# Substitutions at a nanobody interface with a putative nuclease

The target was a putative nuclease of a predicted toxin-antitoxin system from Hyphomicrobiales.

Target sequence: MRFVVDMNLSPVWTDVLRSDGHDAVHWQDLGPRHARDEEILTRAGEDSRVILTADLDFGEAVVRGRLTAPSVVQLRCGNVDPAEVGQAVLAALREAGGALAGGAVLTIDKDRSRMRRGQQSTSSTDPSDG

Starting nanobody, numbered sequentially along the chain: QVQLQESGGGSVQAGGSLKLSCAASGRTSNINSMGWFRQAPGQDREFVATILWGGIPLYADSVKGRFTISRDNAKNTGYLQMNSLKPEDTAVYYCAAPERLNRRTNRWENYWGQGTQVTVSS

All structures and binding outcomes were predicted from computed models, not measured.

## CDR2 and the tryptophan of CDR3

Trial 1 made G54N in the binder's CDR2, and the predicted outcome was a gain over the starting design. Glycine had made no steady contact, whereas asparagine hydrogen-bonded to the backbone of target A83. Neighboring binder W53 also engaged target D81 and A83, while binder I56 eased away, so the benefit may have involved the wider loop. G54N was carried forward.

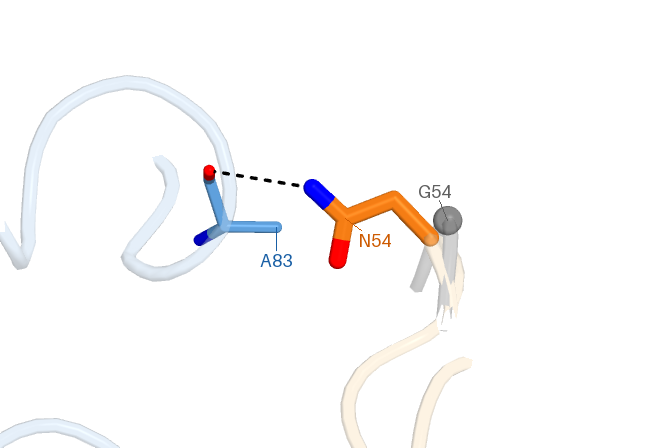
G54N beside target A83, with the old side chain gray, the new one orange and the target blue. Here and below, any dashes link polar atoms that lie close in one sampled model; the discussion ignores those that don't recur across predictions.

In trial 2, introducing I56V, L58P and N106T was predicted to lower binding sharply from the running best. No reliable pose emerged. Of these binder residues, only L58 had made substantial contact, against target helix residues D15, V16 and S19. Proline may have removed that packing or distorted the backbone.

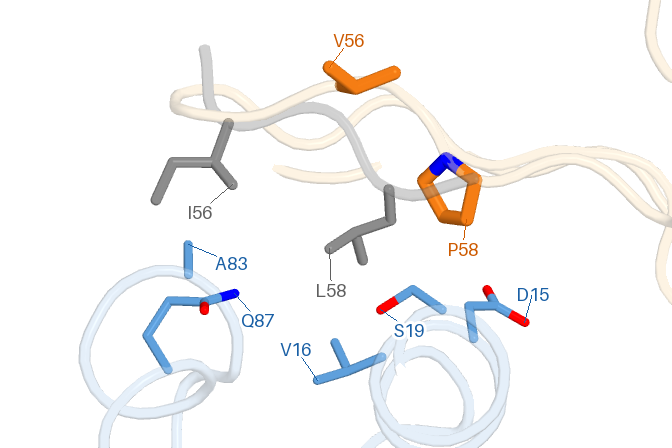
L58P and I56V near target D15, V16, S19, A83 and Q87.

Trial 3 tested W108Y, and the modelled hold became far looser. Binder W108 had hydrogen-bonded to the backbone of target M7 and L9 and rested against L9, S10 and P11. The variant could not be placed confidently, suggesting that a smaller aromatic ring could not replace the indole.

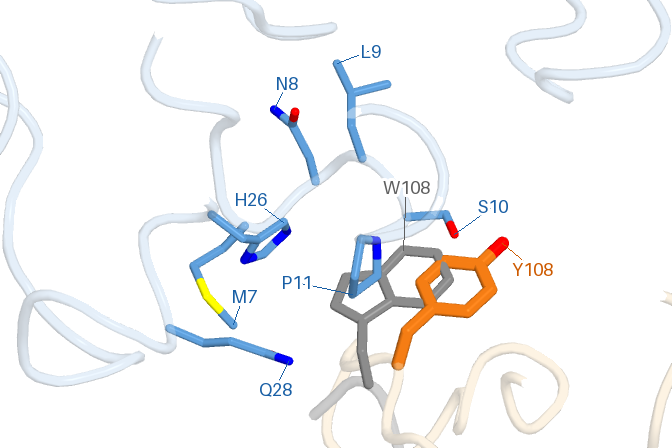
W108Y laid onto the earlier pose, with target M7 to P11, H26 and Q28.

Trial 4, T50I, read as a probable loss in predicted affinity. Binder T50 had hydrogen-bonded to target D15. Isoleucine, lacking a hydroxyl, lay against target V12 instead, and binder L58 also lost contact with D15. The new hydrophobic contact apparently did not compensate for depriving the carboxylate of a partner.

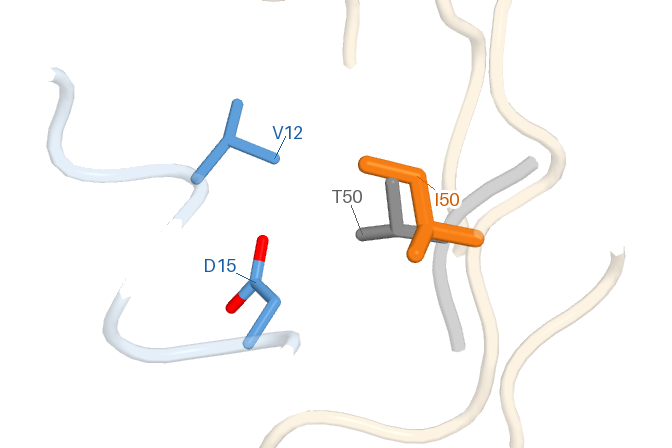
T50I with target V12 and D15.

Carrying L58F, R107N and W108Q, the binder of trial 5 was predicted to bind far worse than the running best. Removing the positive charge near target R33 might have eased repulsion, but two well-packed binder side chains, L58 and W108, were replaced too. Without a dependable pose, the cause remained open.

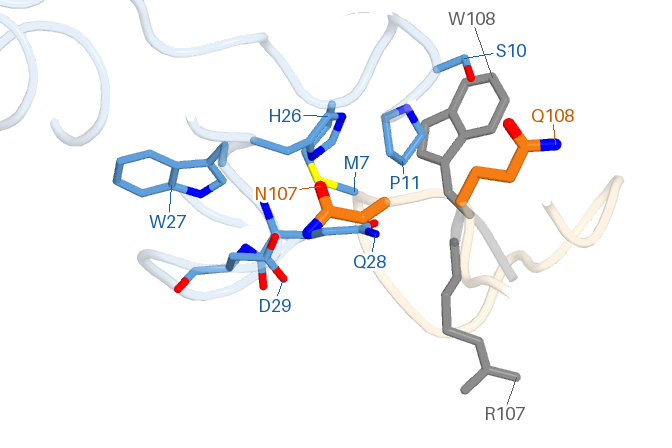
W108Q and R107N laid onto the earlier pose, near target M7, S10, P11 and Q28.

In trial 6, T50A, N54G and Y59F appeared to impair predicted binding severely, leaving no trustworthy pose. The set removed the side chains that had hydrogen-bonded to target D15 and A83, and either loss could have contributed.

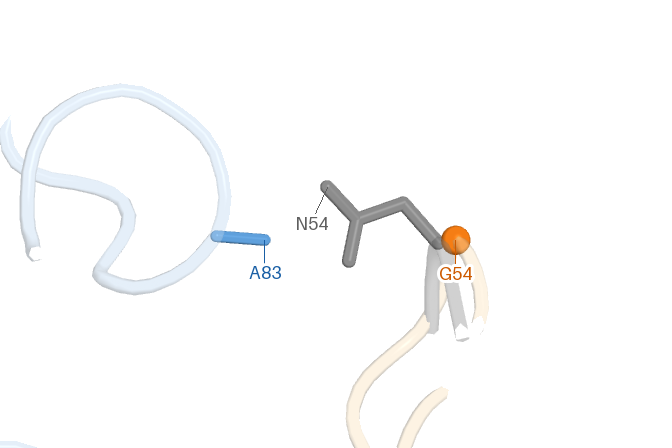
N54G laid onto the earlier pose, beside target A83.

For Y59N in trial 7, the computed outcome was essentially unchanged. Binder Y59 had only grazed target R18 and S19, and asparagine still brushed S19, consistent with a peripheral position. The substitution was not kept.

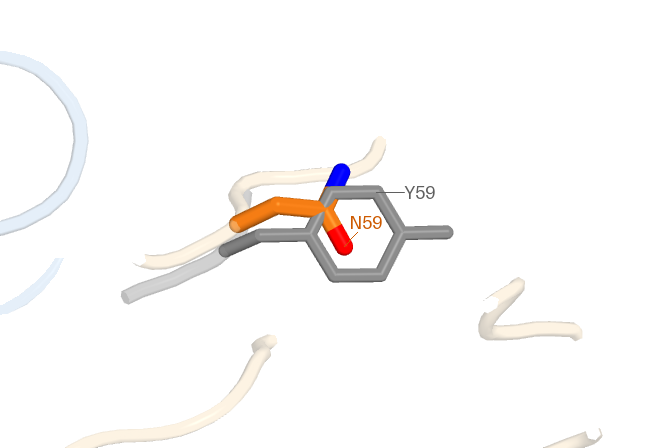
Y59N, with no target residue close enough to draw.

Introducing N32D, L52V and W53Y in trial 8 was predicted to lower binding greatly. Binder position 32 stayed out of steady contact and V52 lay against target A83 and E84, but Y53 lost the tryptophan's packing and its hydrogen bond to target D81. The pose shifted, forming new contacts while separating binder T50 from target D15. The smaller CDR2 side chains may have failed to hold the original orientation.

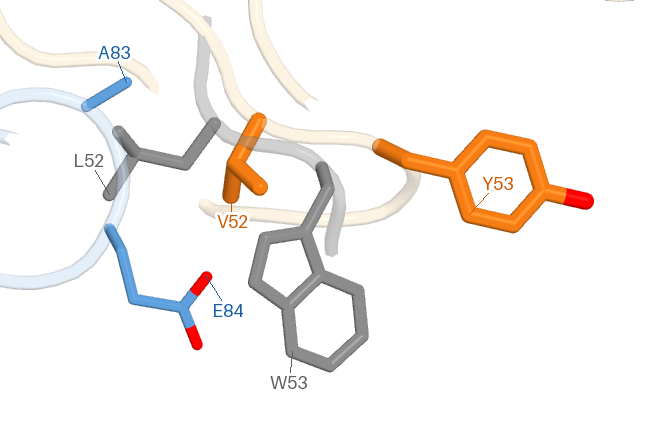
L52V and W53Y near target A83 and E84, with the old binder laid onto the new pose.

## The patches around target P11 and D81

Trial 9 combined P98V and R107Y, and the modelled hold became tighter. Binder P98 had contacted target V12, whereas valine reached both P11 and V12. Tyrosine made no steady contact but removed a positive charge beside target R33. Elsewhere, binder R103 gained a hydrogen bond to the backbone of target G78, while binder W108 lost some packing. Better hydrophobic fit, less repulsion or both could explain the gain, and both substitutions joined G54N in the running best.

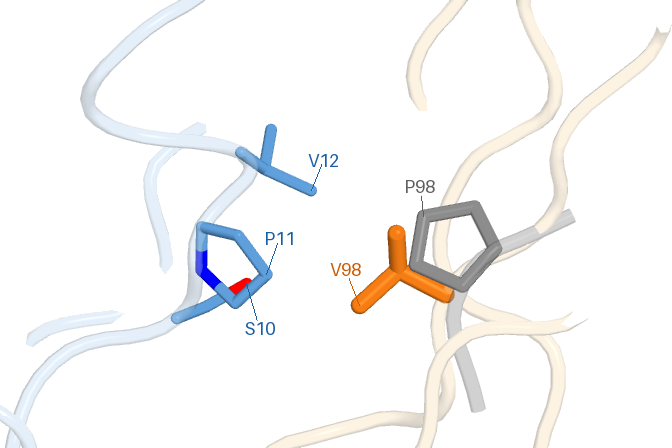
P98V with target S10, P11 and V12.

Trial 10, with S33E, V98T and L101Y, read as a large loss in expected affinity, and its pose was uncertain. Binder S33 and V98 had both lain against target V12, so charged or polar replacements may have suited that nonpolar spot poorly. The bulkier residue at lightly engaged position 101 could also have interfered.

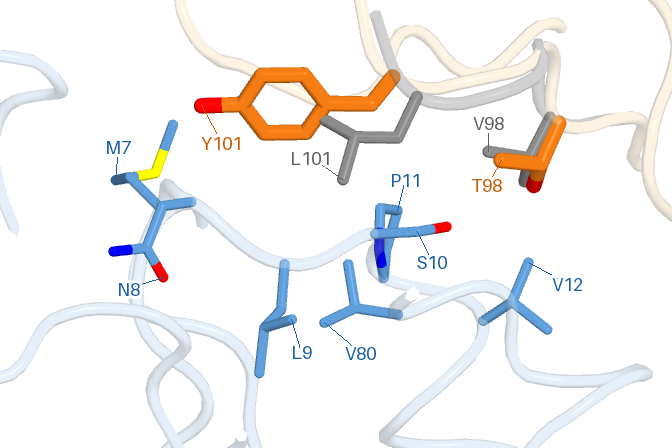
L101Y and V98T laid onto the earlier pose, with target M7 to V12 and V80.

With W53N, N54L and N106Y, the binder of trial 11 was computed to bind far worse than the running best. Binder L54 and Y106 preserved packing against target A83 and N8, respectively, but binder N53 only skimmed the surface. The hydrogen bonds from positions 53 and 54 to target D81 and A83 disappeared, a plausible source of the loss.

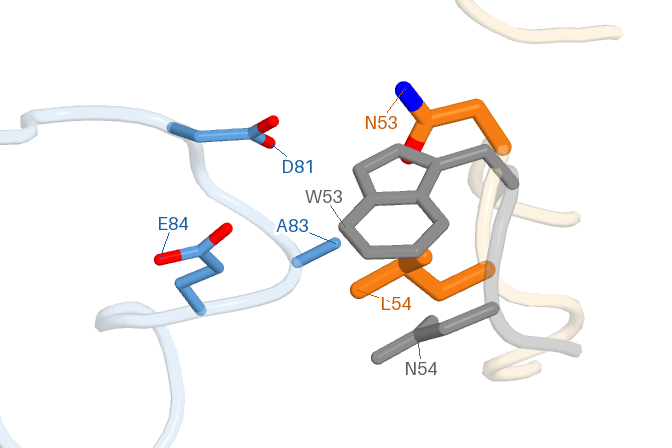
W53N and N54L with target D81, A83 and E84.

In trial 12, W108N appeared to impair modelled binding heavily. Tryptophan had spanned target M7, P11, H26 and Q28 in the running best, while asparagine reached only S10 and P11. Together with W108Y, this suggested a need for the indole's size and shape.

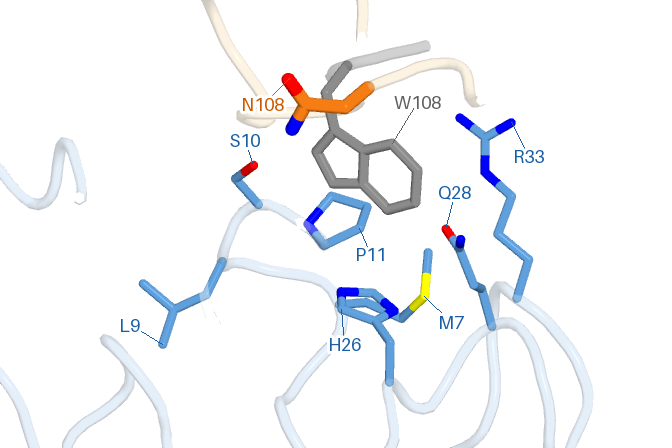
W108N among target M7, S10, P11, H26 and Q28.

The predicted outcome for W53R and L101N in trial 13 was a large loss. Arginine formed a salt bridge with target D81 but gave up the tryptophan's packing across D81, A83 and E84, while binder position 101 lost its faint contacts. Charge pairing apparently could not offset the combined losses.

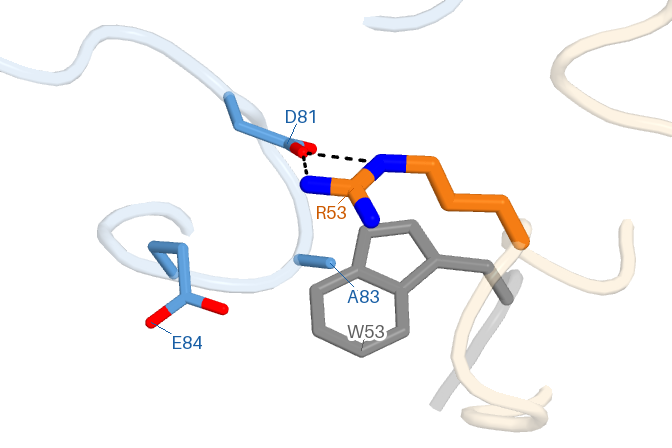
W53R with target D81, A83 and E84.

## The target helix around D15 and its neighboring loops

Introducing T50A, I56A and L58Y in trial 14 lowered predicted binding steeply. Binder A50 could not hydrogen-bond to target D15, and binder A56 made no steady contact. Tyrosine retained target V16 and S19 but exchanged D15 for Q87. As in trial 4, reduced engagement of D15 was a possible cause.

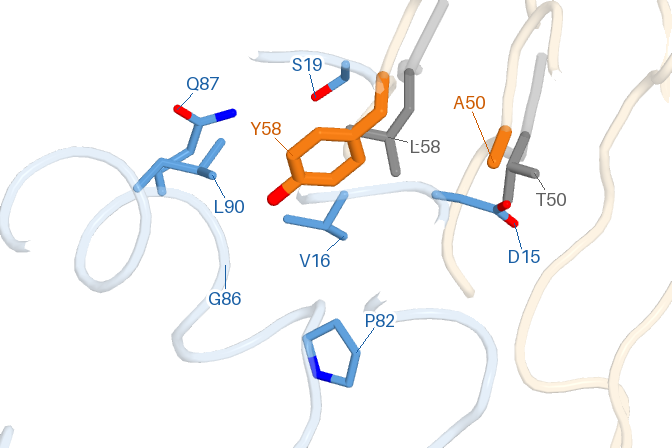
L58Y and T50A near target D15, V16, S19 and Q87.

Trial 15 made N32E, and the modelled hold was neither appreciably tighter nor looser. Asparagine had brushed target D81, and glutamate hydrogen-bonded to target S10. Other contacts came and went, including the loss of the bond to target G78, perhaps cancelling any benefit. The running best stayed unchanged.

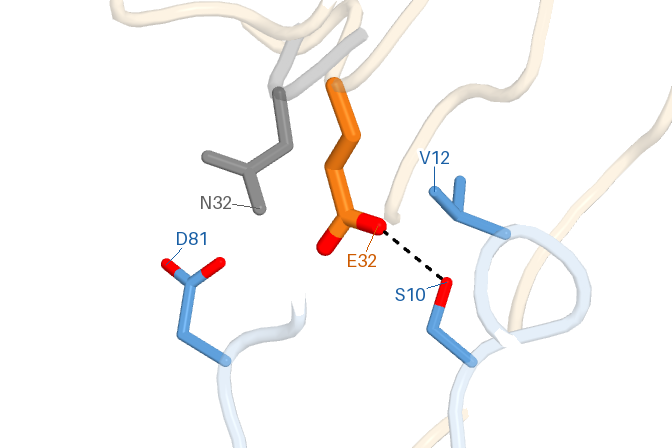
N32E with target S10, V12 and D81.

Trial 16, V98G, read as a major loss in predicted affinity, with no convincing pose. Glycine removed the side chain covering target P11 and V12 and may also have made CDR3 too flexible.

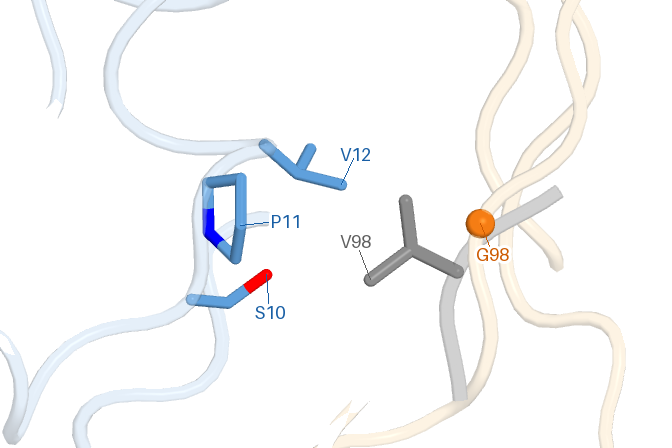
V98G with target S10, P11 and V12.

Carrying N32E, P57E and N110R, the binder of trial 17 was predicted to bind better than the running best. Binder E32 again bonded to target S10, and position 57 remained without steady contact. Position 110 exchanged a hydrogen bond to target Q28 for one to the backbone of target P11 and a salt bridge with target D15. Since N32E alone had been neutral, this pairing offered a plausible explanation, but N110R was never separated from P57E. All three were kept.

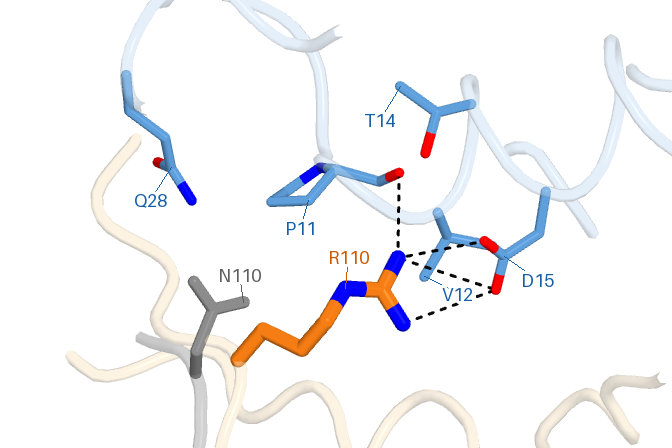
N110R with target P11, V12, T14, D15 and Q28.

In trial 18, L52N and E109V appeared to impair computed binding greatly. Asparagine traded the leucine's packing against target A83 for a hydrogen bond to target D81, and valine abolished a salt bridge with target R33. The binder shifted, breaking its hydrogen bonds to target S10 and D15. Either substitution could have unsettled the pose.

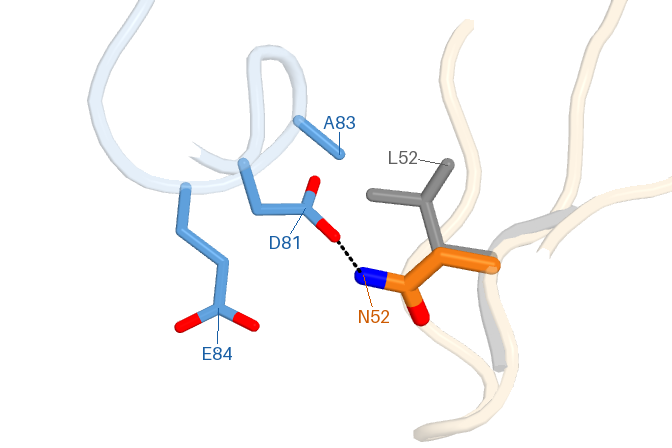
L52N near target D81, A83 and E84, with the old binder laid onto the new pose.

## The whole interface

The overall best design came from trial 17. It carried N32E, G54N, P57E, P98V, R107Y and N110R, had a confidently modelled interface, and was predicted to bind far better than the start.

Final sequence: QVQLQESGGGSVQAGGSLKLSCAASGRTSNIESMGWFRQAPGQDREFVATILWNGIELYADSVKGRFTISRDNAKNTGYLQMNSLKPEDTAVYYCAAVERLNRRTNYWERYWGQGTQVTVSS

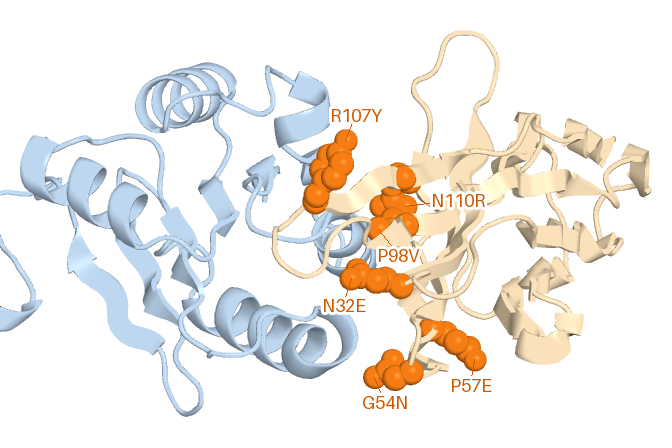
The final complex, with the target pale blue, the binder pale orange and the substituted side chains as orange spheres.

The predictions favored tryptophan at binder position 108 over the target's N8 to P11 stretch, and a compact hydrophobic valine at 98 against target P11 and V12. Along the target helix, they favored surrounding D15 with the binder's T50 hydroxyl and R110 charge, beside nonpolar F47 and L58. The target's D81 to E84 patch was best served by binder L52, W53 and N54, which combined packing with hydrogen bonds. Near target R33, the favored design offered acidic E109 and uncharged Y107.

Single substitutions supported the choices at binder positions 50, 54, 98 and 108, while the others rested on combined changes or modelled contacts. The predictions argued against shrinking the interface tryptophans, stripping the side chain from position 98, removing the hydroxyl that met target D15, or sacrificing established packing for a new polar contact.